Scientist: The target is a nucleotidyltransferase domain-containing protein from a Chloroflexota bacterium.

Target sequence: MAGKVIEIADPILAEIVRRLVDEFRPERIYLFGSRARGDATPDSDYDVLIVLDEPVERSYRYEQRASGVLWGIRWPVDVRVMSRDVFERKLSVVASLPATIGREGNLLYAA

Starting binder: PSEETKEFLDRLYRELHKILRELRKDGSPAAKSLFFALAPIRYFTRYVLKEVFGIEYPGEYDQ

The two are predicted to dock like this:
């Protein structure tokens, strides 16, 4: 099923999203961290969260796959992965990544 | 799981971040090989810190 890429002016971020969509067919992708807040430097990481419509066991395996797909992008990129169920459950947990994204994240892709 | 182990894993996670950033910026074939040898360790360390010690790193540590 084709998803919708939210308008992305940054060509590096657009390429990151394209590669991750091709590899994971995720439900959603969010930007978080300094680039989502607007206080990034040129050397700041691209921090992205992939939300999958399936259980995510051993998240580090998904993160390793993402690193392989993103090699060649010469900017630091850090990818996190979780299921939709975990994302939604943690929205109410103040210090969690989903709650942080709810306050200051940017949606990049929605299936 | 002890406080000493937690502190060691936290240091390892942060030091691997620094190394992996340098390797990605280098971009050479040798840097690529070393990156993919080390990166799984960082991702696994983050997983253990989360699952065993309840520690999350919500982006501010990666900047």
């Amino acid at each position: 099923m084709a998803g919708k890429v939210i308008e992305i002016a940054d060509p590096i971020l657009a390429e990151i999203v394209r590669r991750l969509v091709d590899e994971f067919r995720p439900e959603r992708i969010y930007l978080f961290g300094s680039r989502a807040r607007g206080d990034a430097t040129p050397d700041s990481d691209y921090d992205v969260l992939i939300v999958l419509d399936e259980p995510v066991e051993r998240s580090y395996r998904y993160e390793q796959r993402a690193s392989g797909v993103l090699w060649g992008i010469r900017w630091p990129v850090d990818v996190r992965v979780m299921s939709r169920d975990v994302f939604e459950r943690k929205l109410s947990v103040v210090a969690s990544l989903p709650a942080t994204i709810g306050r200051e994240g940017n949606l990049l892709y929605a299936a | 799981p002890s406080e000493e182990t937690k502190e060691f894993l936290d240091r390892l996670y942060r030091e691997l971040h620094k190394i992996l950033r340098e390797l990605r910026k280098d971009g050479s074939p040798a840097a690529k090989s070393l990156f993919f040898a080390l990166a799984p360790i960082r991702y696994f360390t983050r997983y253990v810190l989360k699952e065993v010690f309840g520690i999350e790193y919500p982006g501010e540590y990666d900047q």

All structures and binding outcomes here come from computed predictions, not measurements.

The first trial is A31R+R46K. Binder A31 grazes target W71, while binder R46 forms salt bridges with target E63 and D78, hydrogen-bonds to the V79 backbone and rests against R80. Does this weaken or strengthen binding?

Colleague: It greatly weakens predicted binding, leaving no reliable pose. Lysine keeps the charge but may not reach all of arginine's partners, though A31R could also be responsible.

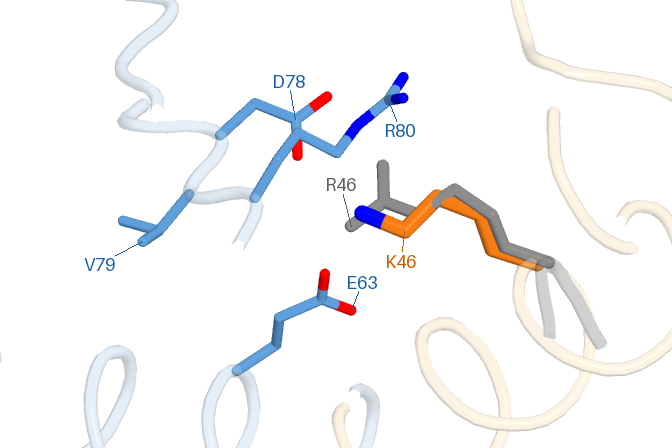
R46K near target E63, D78, V79 and R80, with the old side chain gray, the new one orange and target residues blue. In every panel, a dashed line is a polar contact in that particular model; the text counts only contacts that most of the models share.

Scientist: Next is R21Q+F36I. R21 bonds to target D45 and the D43 backbone and touches P76; F36 lies against target S67, G68 and W71. Is this beneficial?

Colleague: No, it is predicted to be highly detrimental. Q21 keeps only target P76, and I36 just brushes Q64. Losing a salt bridge and a broad aromatic contact probably both hurt.

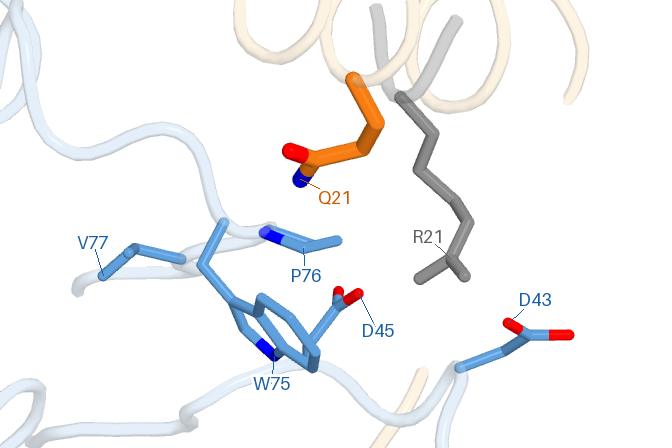
R21Q near target D43, D45 and P76.

Scientist: R21Q+R46W replaces the arginines that pair with target D45, E63 and D78. Is it a downgrade from the current lead?

Colleague: Yes, a steep predicted downgrade, with no trustworthy pose. Neither replacement is positive, so those acidic residues presumably lose their partners.

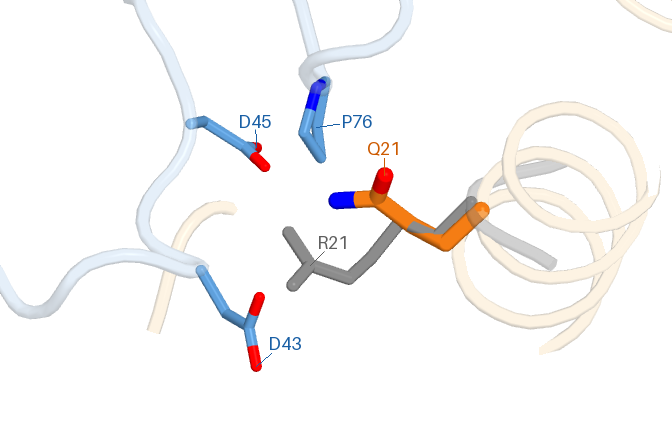
R21Q laid onto the earlier design's pose, near target D43, D45 and P76.

Scientist: In F35L+Y57L, F35 sits against target S67 and W71, and Y57's backbone hydrogen-bonds to target R80. Does this improve or spoil binding?

Colleague: It tends to spoil it in the prediction. L35 makes only faint contact, and L57 trades the hydrogen bond for packing against target L97. Leucine may be too small to replace the ring at 35.

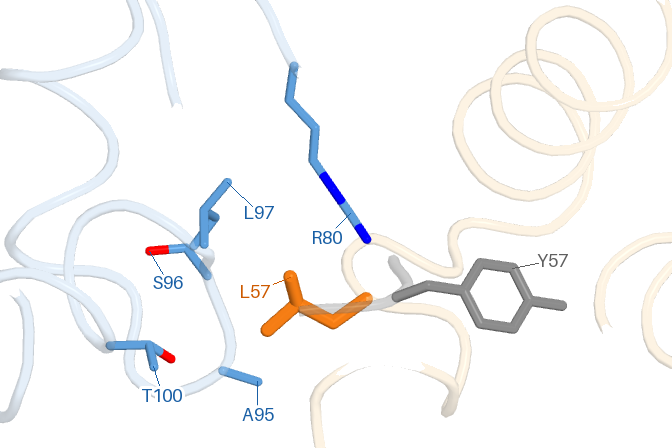
Y57L near target R80 and L97.

Scientist: Is F36T+D62T neutral? F36 covers target S67, G68 and W71, and D62 sits near the like charges of target D45 and D47.

Colleague: No, it is computed to be detrimental. T36 has no lasting contact, and T62 only skims those aspartates. Any relief from repulsion seems outweighed by the lost packing.

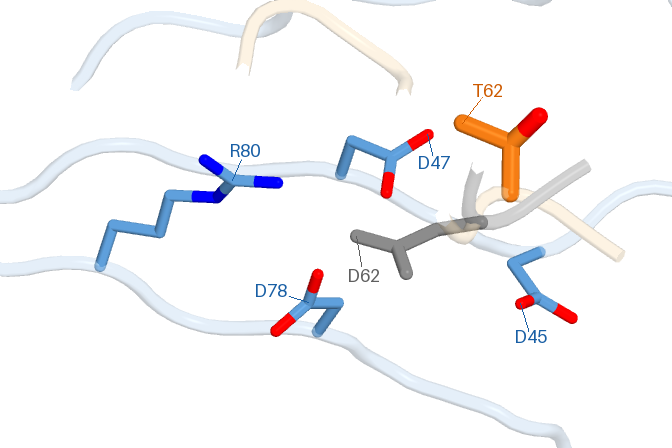
D62T near target D45 and D47.

Scientist: With L23I+Q63L, L23 grazes target W71 and Q63 has no stable partner. Weaker or stronger?

Colleague: Weaker, as modelled. I23 still grazes W71, L63 brushes target T41, D43 and S44, and binder D62 gains hydrogen bonds to target S34. These contacts don't explain the decline.

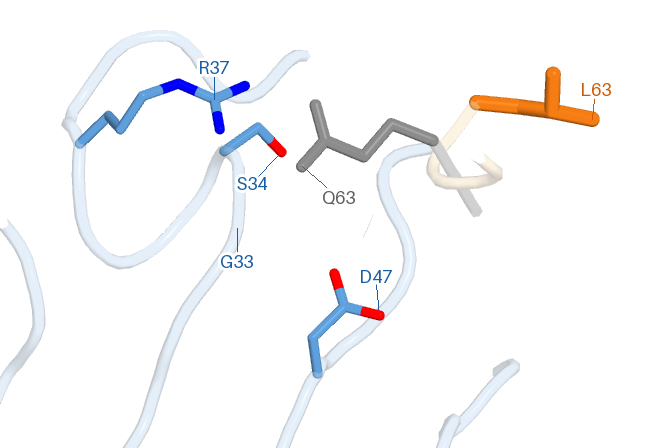
Q63L near target S34, R37 and D47.

Scientist: Does L23K+P58L help? L23 lightly touches target W71, and P58 lightly touches target F32, L97 and T100.

Colleague: Yes, it is predicted to help, and it becomes the current lead. K23 still hardly meets W71, but L58 packs against target L97 and binder R24 gains target L70. Extra hydrophobic contact is a plausible cause, though neither mutation is isolated.

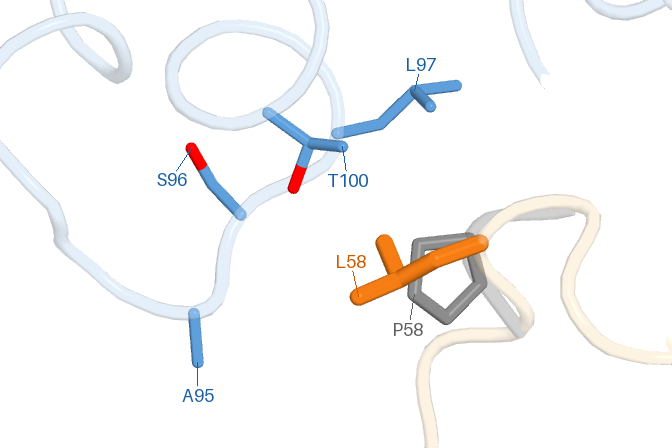
P58L near target A95, L97 and T100.

Scientist: Is E56A+Q63H a downgrade? E56 skims target A95 and L97, while Q63 holds nothing steadily.

Colleague: No, essentially a lateral move in the prediction, so the current lead stays. A56 loses contact, and H63 only brushes target S34, R37 and D47. Both positions appear peripheral here.

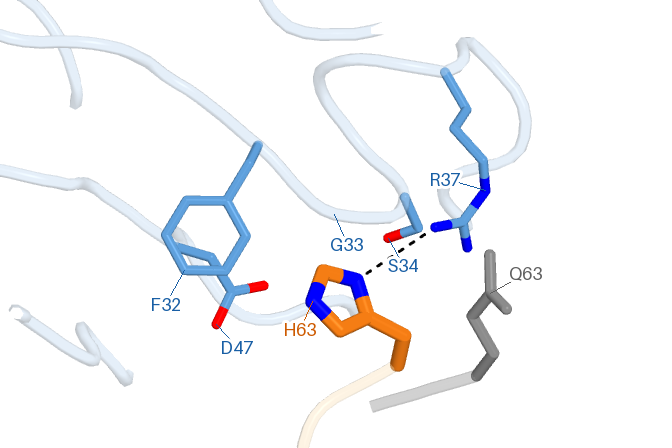
Q63H near target S34, R37 and D47, with the old binder laid onto the new pose.

Scientist: Now R24F+Q63Y. R24 hydrogen-bonds to the backbone of target S67 and L70 and lies against L70, W71 and W75; Q63 is unengaged. Does this improve or spoil things?

Colleague: It spoils predicted binding. The pose shifts, F24 settles against target R74, W75 and P76, and Y63 finds no partner. Phenylalanine can't donate those hydrogen bonds, and its rigid ring may fit poorly.

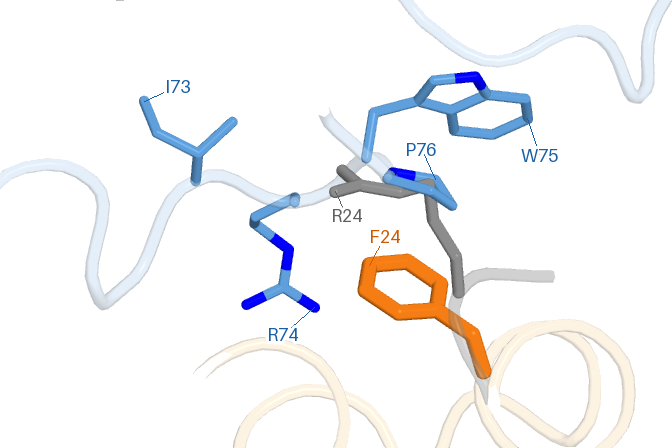
R24F near target R74, W75 and P76, with the old binder laid onto the new pose.

Scientist: In H17S+L58Q, H17 hydrogen-bonds to target D45 and L58 contacts target L97. Is that neutral?

Colleague: Yes, neutral as modelled, and not carried forward. S17 disengages, while Q58 keeps L97 and hydrogen-bonds to target T100 and the A95 backbone. Gains and losses may cancel.

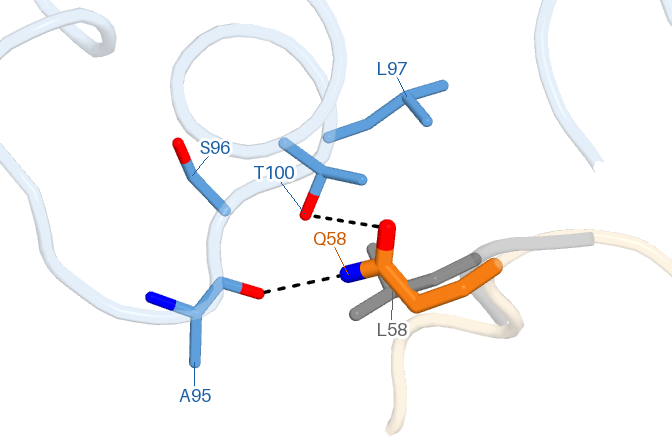
L58Q near target A95, L97 and T100.

Scientist: For E7R+R42K, E7 makes no regular contact and R42 forms a salt bridge with target D78. Does binding weaken or strengthen?

Colleague: It is expected to strengthen, and this becomes the current lead. R7 stays out of contact, K42 keeps the bridge, and binder D62 hydrogen-bonds to target S34. A more positive binder may suit this acidic site, but the contacts don't settle the cause.

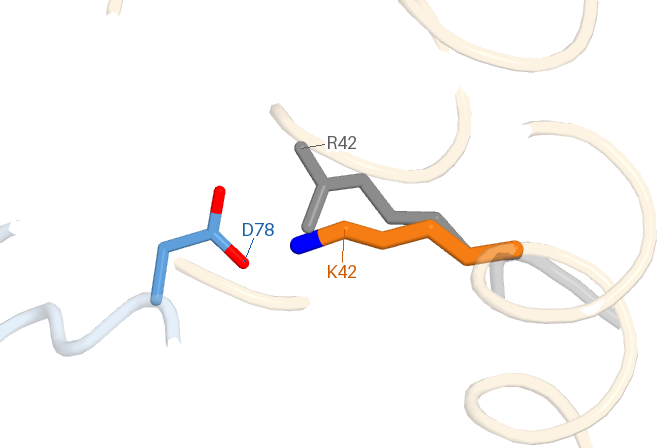
R42K near target D78.

Scientist: Is L20V+K25I beneficial? L20 has no steady partner. K25 pairs with target D43, touches P76 and bonds through its backbone to R74.

Colleague: Yes, the prediction improves, making this the current lead. V20 remains unengaged, and I25 gives up the salt bridge but keeps P76 and R74. Binder P40 and Y43 gain hydrogen bonds to target Q64 and D78, respectively, so the helices may seat better.

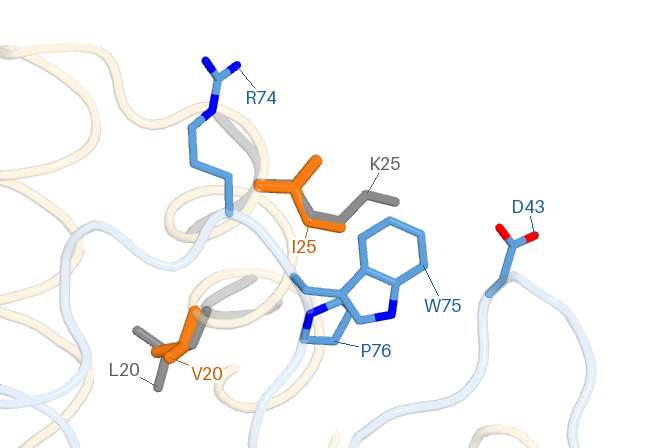
K25I and L20V near target D43, R74, W75 and P76.

Scientist: Take R24M+Y57I. R24 now hydrogen-bonds to target S67 and L70 and packs against L70 and V77; Y57's backbone bonds to target R80. A downgrade?

Colleague: No, the predicted result is about level, and the current lead stands. M24 lies against target L70 and W75, and I57 keeps the backbone bond. Flexible, nonpolar methionine may make up for arginine's hydrogen bonds through packing.

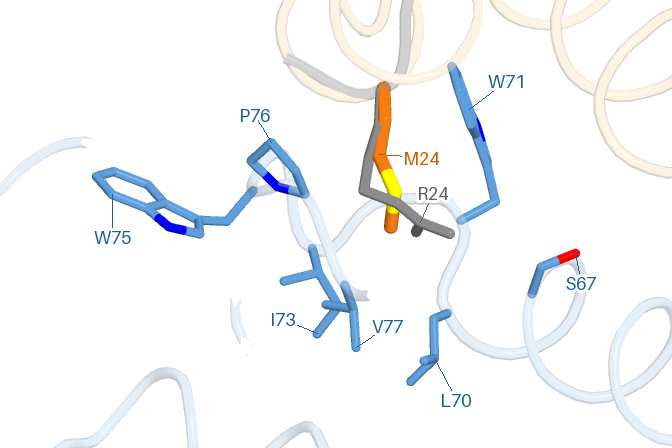
R24M near target S67, L70 and W75.

Scientist: And R24Y+F36L? R24 holds target S67, L70 and V77, while F36 rests on target G68 and W71. Does it improve or spoil binding?

Colleague: It spoils modelled binding. Y24 bonds to the target L70 backbone and packs widely, but L36 loses contact, and binder Y43 loses its bond to target D78. Losing the ring at 36 is a likely cause, though one at 24 may also be awkward.

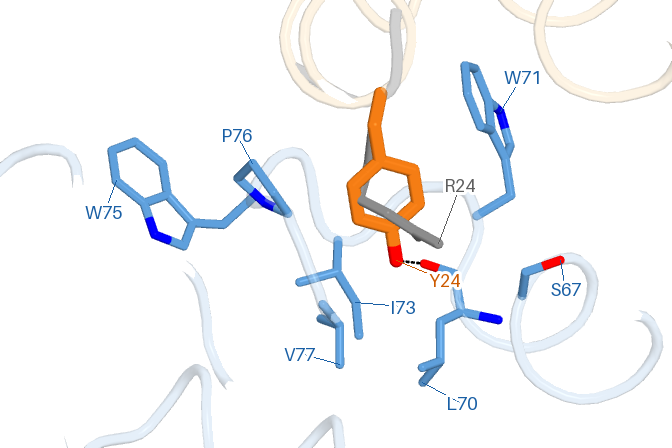
R24Y near target L70, W71, W75 and P76.

Scientist: Is Y13S+P40Y neutral? Y13 grazes target D78, and P40 nestles against target Q64 with a backbone hydrogen bond.

Colleague: No, it is predicted to be severely detrimental. S13 loses contact, while Y40 keeps Q64 and reaches target Y60. The pose shifts, breaking bonds from binder R21 to target D45 and from binder R24 to target S67. Tyrosine's bulk may force that movement.

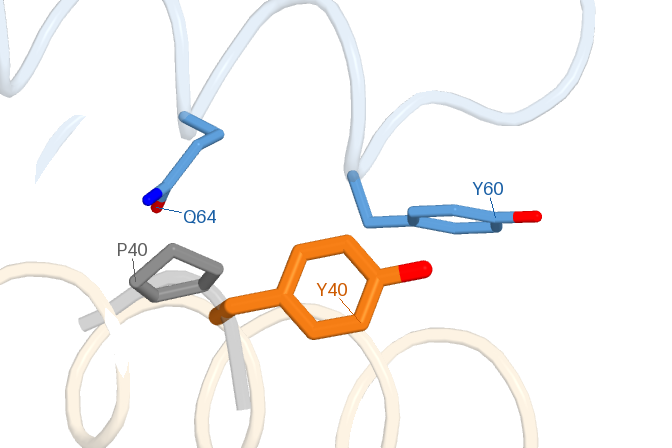
P40Y near target Y60 and Q64.

Scientist: In F35A+E56R, F35 lies against target S67 and W71, and E56 skims target R80, A95 and L97. Weaker or stronger?

Colleague: Far weaker in the prediction, with no dependable pose. Alanine removes the ring that meets target W71, and R56 might repel target R80.

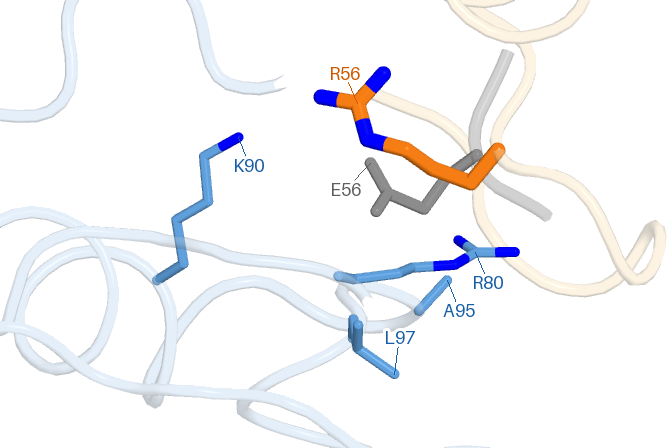
E56R near target R80, K90, A95 and L97.

Scientist: Which design is best overall?

Colleague: The one carrying E7R+L20V+L23K+K25I+R42K+P58L, with a confident modelled interface and far better predicted binding than the start.

Its sequence: PSEETKRFLDRLYRELHKIVREKRIDGSPAAKSLFFALAPIKYFTRYVLKEVFGIEYLGEYDQ

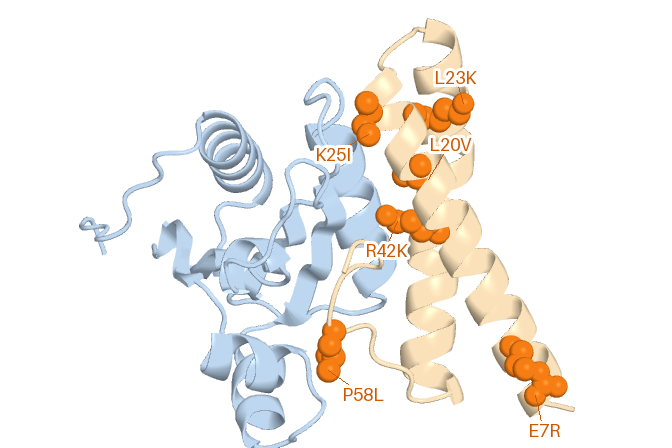
The final complex, target pale blue and binder pale orange, with side chains that differ from the start as orange spheres.

Scientist: What does this target want from a binder?

Colleague: Mutations came in pairs, so each preference is an inference. The predictions favor positive side chains facing the target's acids: binder R21 at D45, K42 at D78, and R46 between E63 and D78. They favor aromatic binder F35 and F36 against target W71, while the unvaried binder Y43, F44 and Y47 cover the helix bearing target Y60 and Q64.

A long, flexible arginine or methionine suits binder position 24, compact proline suits 40, and isoleucine works at 25. At 58, leucine or glutamine can reach target L97. The predictions argue against replacing binder R21 or R46, shrinking F35 or F36, and putting bulky rings at 24 or 40.